Mutating a nanobody against glutaredoxin-2

The target was mitochondrial glutaredoxin-2 from Hexacorallia.

Target sequence: MAAARAALSFVEKAIKSHNVVVFSKTTCPFCIMAKQTLSEAGIQKMQVYEIETREDGADIQEALKSLTGRSTVPNVFIKGTSIGGGSETAELYQSGRLTEMLQEQGIIK

Starting nanobody, numbered sequentially along the chain: EVQLLESGGGEVQPGGSLRLSCAASGFTVGTVFMSWYRQAPGKQREWVSTIAWDGSTLYAESVKGRFTISRDNAKNTLYLQMSSLRAEDTAVYYCAKWALDRSGRRVSGRGRYWGQGTLVTVKP

Co-folded model of the target and the binder:
């Protein structure tokens, strides 16, 4: 209970404190694609959490599930809002819609 | 040198099936992202499907449940099995290799490498 509450507070603070937050696993191919695609779209700073390297990684996944309905990675937050689960995120990258969203949010020009 | 050769296109009736192939050379298909794209006359090239080095796959919503991406590492070949074909699937289909490898490093300065395409025509 305490660990779960701490993880939720951590996630909520992280997504509030940074324009772009990526919850990721280092070996996940679509996580690698997401981070590369965000960089290519013009993101200079992104806050990345490689949750499989953390002792609280499982609690973070549960917190993400509580907040977004999905525990999967990548989970990308733009100005505190998740842009979807794995399939939705990948479609945004592949379609070019991600660049449009970042421009609409004022994160890139 | 990276080369991608698509084949297997042709004419088909609505509801029909086709299997596209993409023979690759100059790299190993199982080590990078591989994708299919398509371009209908007068339209922008659109993403269809991607397979990652761990075998995981993603599909555009318009083709989910009808198309299957796969690969044969021994033959160094990417496939797209298409079924339940519709008139709106008519397009030139392109195989694409991403420049991104398993480490997340760009292998070259290019974003993607493309084949020459294979035409799929679904009769109205």
């Amino acid at each position: 209970m305490a660990a779960a509450r701490a993880a939720l507070s951590f996630v909520e603070k992280a997504i509030k404190s940074h324009n772009v937050v990526v919850f990721s696993k280092t070996t996940c191919p679509f996580c690698i694609m997401a981070k590369q695609t965000l960089s290519e779209a013009g993101i200079q700073k992104m806050q990345v959490y490689e949750i499989e390297t953390r002792e609280d990684g499982a609690d973070i996944q549960e917190a993400l599930k509580s907040l977004t309905g999905r525990s999967t990675v990548p989970n990308v937050f733009i100005k505190g809002t998740s842009i979807g689960g794995g399939s939705e995120t990948a479609e945004l990258y592949q379609s070019g819609r991600l660049t449009e969203m970042l421009q609409e949010q004022g994160i890139i020009k | 040198e990276v080369q991608l050769l698509e084949s297997g296109g042709g004419e088909v009736q609505p509801g029909g099936s086709l299997r596209l192939s993409c023979a690759a050379s100059g790299f190993t298909v199982g080590t990078v992202f591989m994708s299919w794209y398509r371009q209908a006359p007068g339209k922008q090239r659109e993403w269809v499907s991607t397979i990652a080095w761990d075998g995981s796959t993603l599909y555009a919503e318009s083709v989910k449940g009808r198309f299957t991406i796969s690969r044969d590492n021994a033959k160094n070949t990417l496939y797209l099995q298409m079924s339940s074909l519709r008139a709106e699937d008519t397009a030139v289909y392109y195989c694409a290799k991403w420049a991104l490898d398993r480490s997340g490093r760009r292998v070259s300065g290019r974003g993607r490498y493309w084949g020459q395409g294979t035409l799929v025509t679904v009769k109205p």

All structures and binding outcomes here are predictions, with no affinity measurements behind them.

Design 1. W53Q/R106K made predicted binding much weaker than for the starting sequence. In the nanobody, CDR2 Trp53 had rested against target Pro29 and Ile32, and CDR3 Arg106 had formed a salt bridge with target Glu40. The variant had no reliable pose, perhaps because glutamine could not replace tryptophan's broad nonpolar face. The start remained the parent sequence.

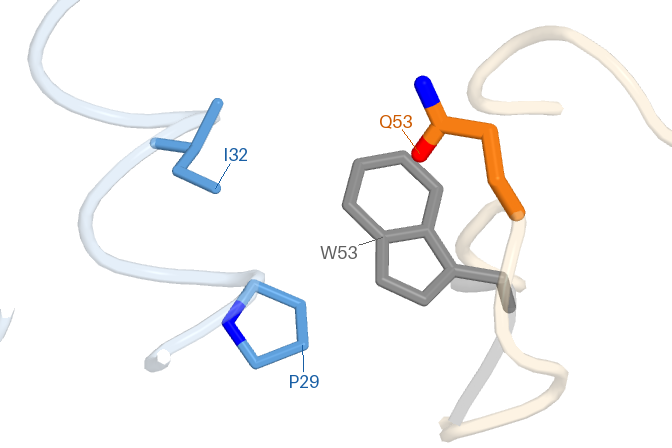
W53Q near target Pro29 and Ile32, with the old side chain gray, the new one orange and target residues blue. In every panel, a dashed line is a polar contact in that particular model; the text follows the consensus of the predictions, so the two can differ.

Design 2. S103L/G111F/R112K, all in CDR3, was predicted to bind better. Phe111 lay against target Glu40, where glycine had made no lasting contact, and Lys112 formed a salt bridge with the same glutamate, where arginine had only grazed target Gln94. Position 103 stayed off the interface. The nanobody lost its Arg106 salt bridge, but framework Trp47 gained target Met33 and Ala90. Added packing may explain the gain, though no mutation was isolated. This became the parent sequence.

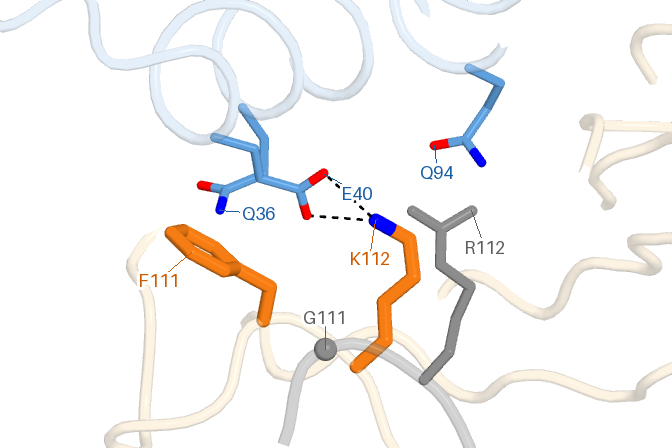
G111F and R112K with target Gln36, Glu40 and Gln94.

Design 3. The predicted effect of D54T/L58Y in CDR2 was strongly negative. Asp54 had only brushed target Pro29, whereas Leu58 had nestled among target Phe30, Met33, Gly86 and Ser87. A bulkier tyrosine may not have fitted there, although no dependable pose emerged to show it.

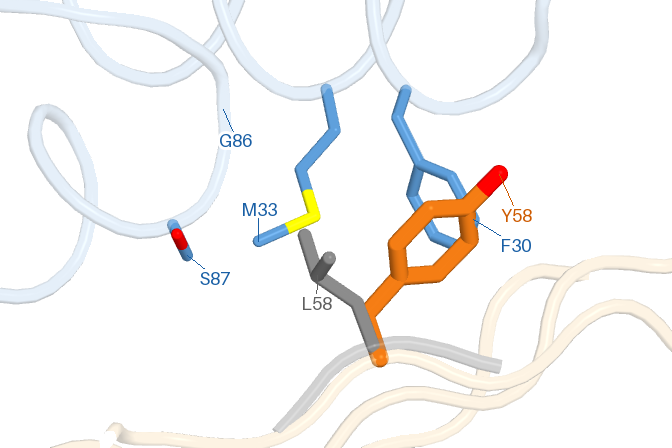
L58Y, overlaid on the parent pose, with target Phe30, Met33, Gly86 and Ser87.

Design 4. L58T/W98V/F111N lowered predicted affinity. In a shifted pose, Thr58 kept target Phe30 and hydrogen-bonded to target Ser87, while framework Tyr37 gained hydrogen bonds to target Glu91 and Gln94. However, CDR3 Val98 lost tryptophan's contacts with target Met33 and Gln36, and Asn111 lost target Glu40. The new polar bonds apparently did not repay the missing packing.

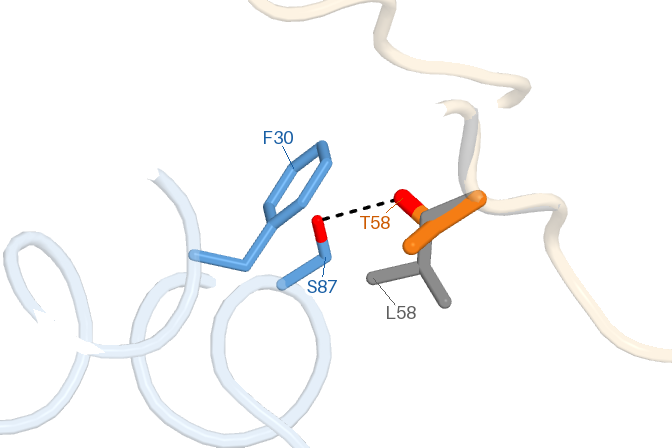
L58T with target Phe30 and Ser87, the parent overlaid on the new pose.

Design 5. With A52V/D54N/L58F in CDR2, the nanobody was predicted to bind far worse. Ala52 had sat against target Pro29, and Leu58 against the patch around target Phe30. Enlarging both may have crowded a close fit, but the variant could not be placed with confidence.

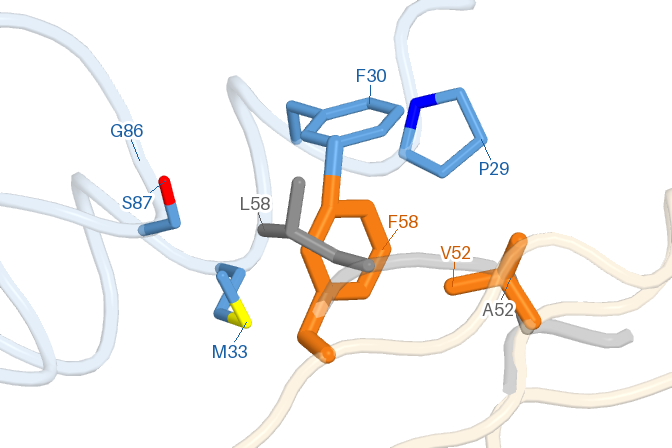
L58F and A52V with target Pro29, Phe30, Met33, Gly86 and Ser87.

Design 6. S56R/R106D gave much weaker predicted binding. CDR2 Ser56 had touched target Phe30, and Arg106 had skimmed target Gln36. The new pose was uncertain, so arginine's bulk and an added negative charge near the target helix bearing Glu40 were only possible causes.

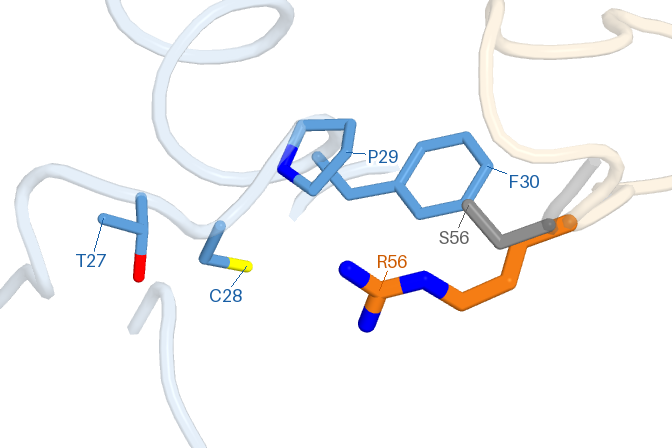
S56R with target Thr27, Cys28, Pro29 and Phe30.

Design 7. Predicted affinity was far lower for L58F/R106K, and no trustworthy pose was found. Lysine preserved the charge at a marginal contact, while phenylalanine replaced a leucine fitted against target Phe30, Met33, Gly86 and Ser87. Together with designs 3 and 5, this suggested that aromatic rings suited position 58 poorly, though none was tested alone.

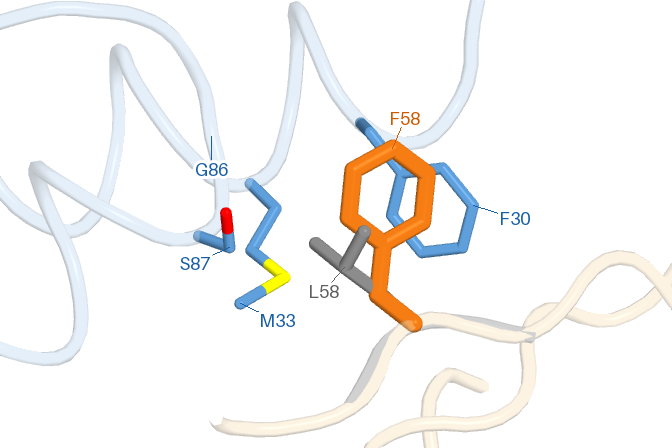
L58F, overlaid on the parent pose, with target Phe30, Met33, Gly86 and Ser87.

Design 8. F33R/T57V had a large negative predicted effect. CDR1 Phe33 had covered target Pro29, Ile32 and Met33, while CDR2 Thr57 had scarcely reached target Phe30. The complex was no longer well defined, plausibly because burying a charge against such nonpolar residues is costly.

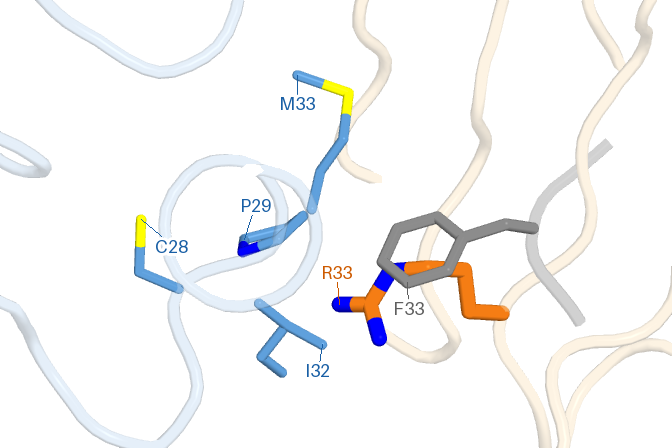
F33R with target Cys28, Pro29, Ile32 and Met33.

Design 9. T50M/Y59Q in CDR2 was predicted to bind worse. Met50 reached target Phe30 as well as Met33, and Gln59 lost tyrosine's faint contact with target Glu91. The Arg106 salt bridge returned, but nanobody Trp47 and Leu58 both lost target Met33. The longer methionine may have displaced its neighbors.

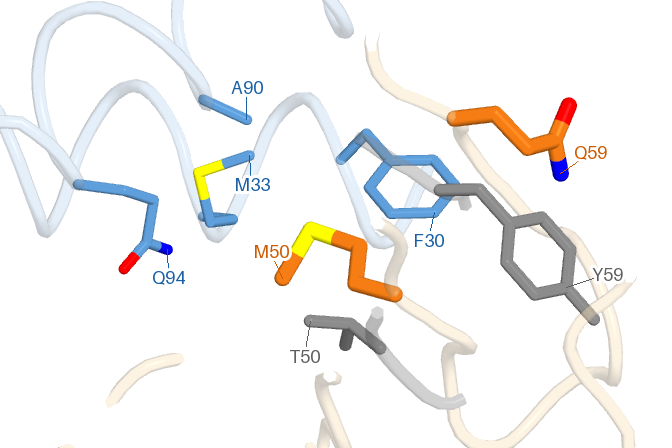
T50M and Y59Q with target Phe30, Met33, Ala90 and Gln94.

Design 10. Predicted binding was stronger with G109S/K112R in CDR3. Ser109, like glycine, made no persistent target contact, and the restored Arg112 kept lysine's salt bridge with target Glu40. The contacts did not explain the gain. Both mutations were carried into the parent sequence.

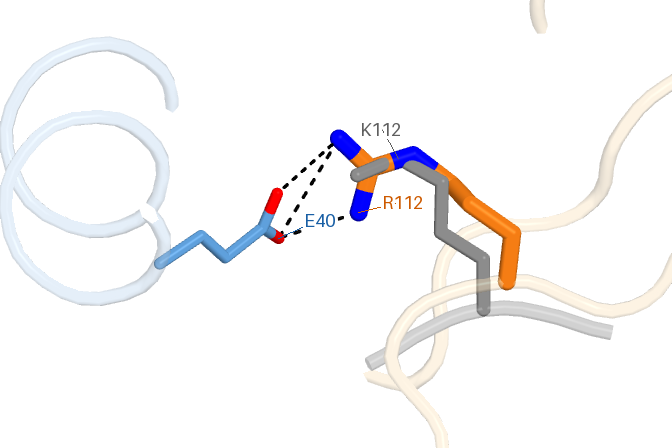
K112R with target Glu40.

Design 11. V32I/F33L/F111P left predicted affinity much lower. Phe33 had spanned target Pro29, Phe30, Ile32 and Met33, but leucine merely grazed Pro29 and Phe30. Pro111 lost target Glu40, and CDR1 position 32 remained out of contact. Nanobody Trp47, Thr50 and Leu58 also lost target Met33, suggesting that the hydrophobic center had loosened.

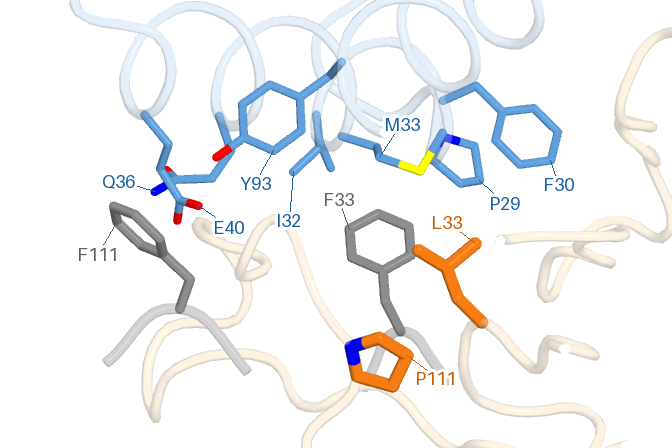
F33L and F111P with target Pro29, Phe30, Ile32, Met33, Gln36, Glu40 and Tyr93.

Design 12. For L58E/R110K, the predicted effect was positive. The pose shifted, and Glu58 gave up leucine's contact with target Met33 but still lay against Phe30 and Gly86. It hydrogen-bonded to the backbone of target Gly86 and Ser87 and to the Ser87 side chain. These residues begin a helix, where free backbone NH groups welcome a carboxylate, which may have outweighed repulsion from nearby target Glu88. Framework Tyr37 gained a hydrogen bond to target Glu91, while CDR3 position 110 stayed out of contact. This became the parent sequence.

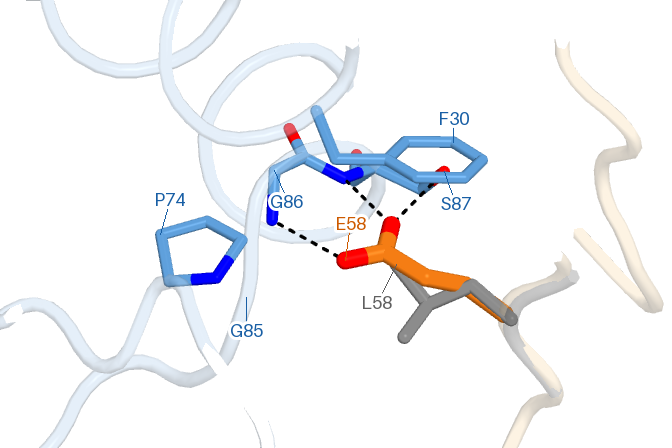
L58E with target Phe30, Pro74, Gly85, Gly86 and Ser87, the parent overlaid on the new pose.

Design 13. S56R/R102M weakened predicted binding. Arg56 kept target Phe30 and added Cys28, and CDR3 Met102 brushed target Ile32 as arginine had. Elsewhere in CDR3, Leu100 lost target Met33 and Arg105 lost target Gln36, which may have cost more than the new contact provided.

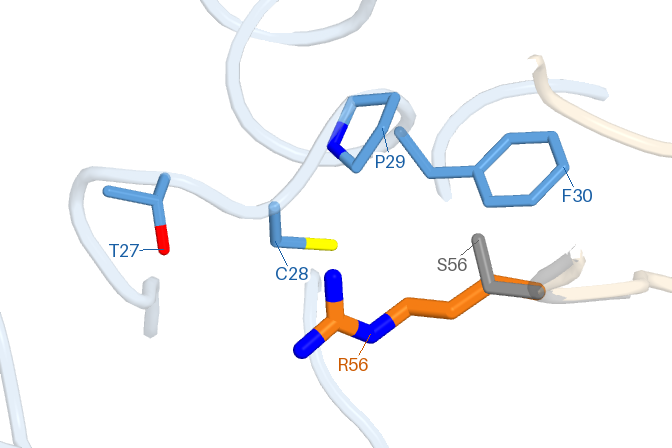
S56R with target Thr27, Cys28, Pro29 and Phe30.

Design 14. F33L/A99N/V107I was predicted to bind much worse. Leu33 held target Phe30 and Met33 but lost Pro29, and CDR3 positions 99 and 107 had no stable contact before or after. Nanobody Trp47, Glu58 and Arg105 also lost some packing. As in design 11, leucine seemed a poor substitute for the ring, although the CDR3 mutations could have altered the loop's shape.

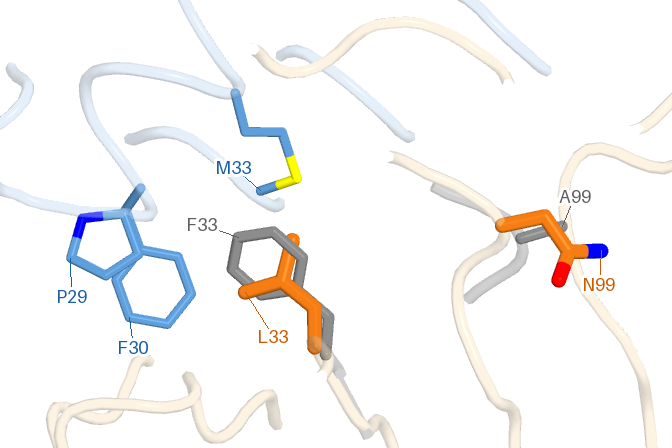
F33L and A99N with target Pro29, Phe30 and Met33.

Design 15. Predicted binding was far weaker with F33R/W53Y. Phe33 had covered target Pro29, Phe30 and Met33, and Trp53 had leaned on the same proline. No credible pose remained, echoing design 8 and again suggesting that this patch disfavored arginine at position 33.

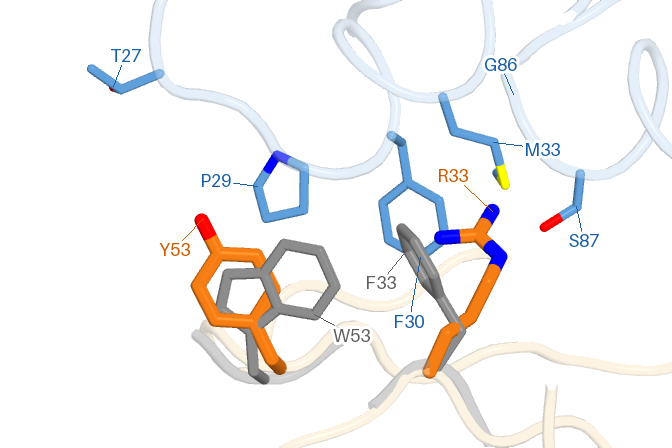
F33R and W53Y, overlaid on the parent pose, with target Thr27, Pro29, Phe30, Met33, Gly86 and Ser87.

Design 16. F33G/E58L sharply lowered predicted affinity. Glycine removed the ring that had covered target Pro29, Phe30 and Met33, and leucine could not supply glutamate's hydrogen bonds to target Gly86 and Ser87. The variant's placement was unresolved. Since earlier parent sequences had tolerated Leu58, the missing ring was the likelier main cause.

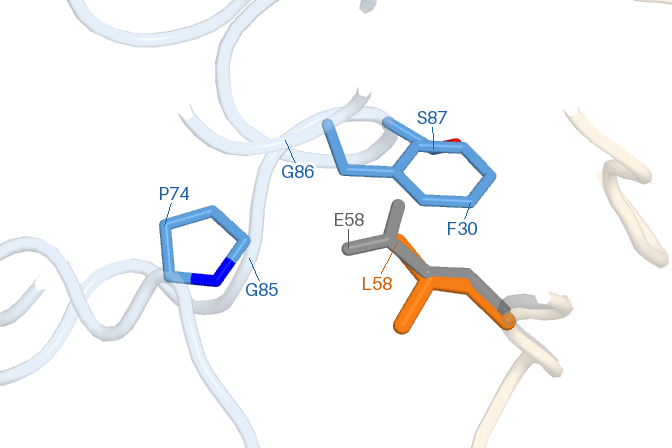
E58L, overlaid on the parent pose, with target Phe30, Pro74, Gly85, Gly86 and Ser87.

Design 12 was the best overall, with a confidently modelled interface and much stronger predicted binding than the start. It carried L58E/S103L/G109S/R110K/G111F, position 112 having returned to arginine.

Final sequence: EVQLLESGGGEVQPGGSLRLSCAASGFTVGTVFMSWYRQAPGKQREWVSTIAWDGSTEYAESVKGRFTISRDNAKNTLYLQMSSLRAEDTAVYYCAKWALDRLGRRVSSKFRYWGQGTLVTVKP

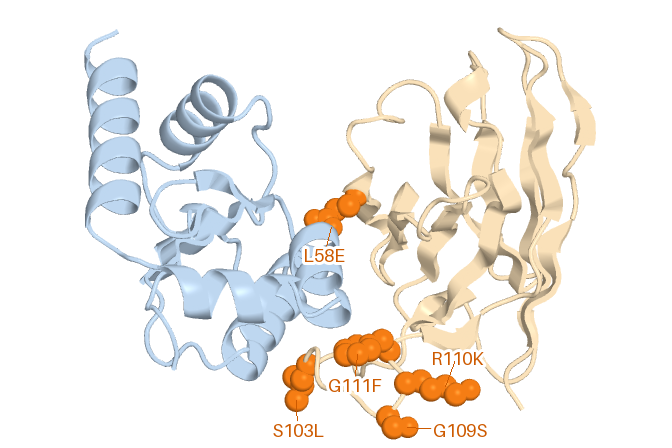
The final complex, with the target pale blue, the nanobody pale orange and side chains differing from the start as orange spheres.

The predictions favored a binder that covered the target's nonpolar Pro29, Phe30 and Met33. Aromatic Phe33 was central to that cover, supported by the binder's hydrophobic Trp53, Trp98 and Leu100 and its small Thr50, Ala52 and Ser56. Beside this patch, they favored a hydrogen-bond acceptor, Glu58, facing the helix start at target Gly86 and Ser87.

Further along that target helix, the final model placed binder Trp47 against Ser87, Glu88 and Glu91, with binder Tyr37 hydrogen-bonded to Glu91. An aromatic residue at binder position 111 and a positive one at 112 were also favored, though their partners varied. Both had earlier met target Glu40, but Phe111 ended against target Tyr93 and Gln94, and Arg112 in a salt bridge with target Glu91.

The predictions disfavored designs that replaced binder Phe33, put a ring at position 58, enlarged positions 50, 52 or 56, or removed the aromatics at 53, 98 or 111. Because every design combined mutations, these preferences for single positions remain inferences.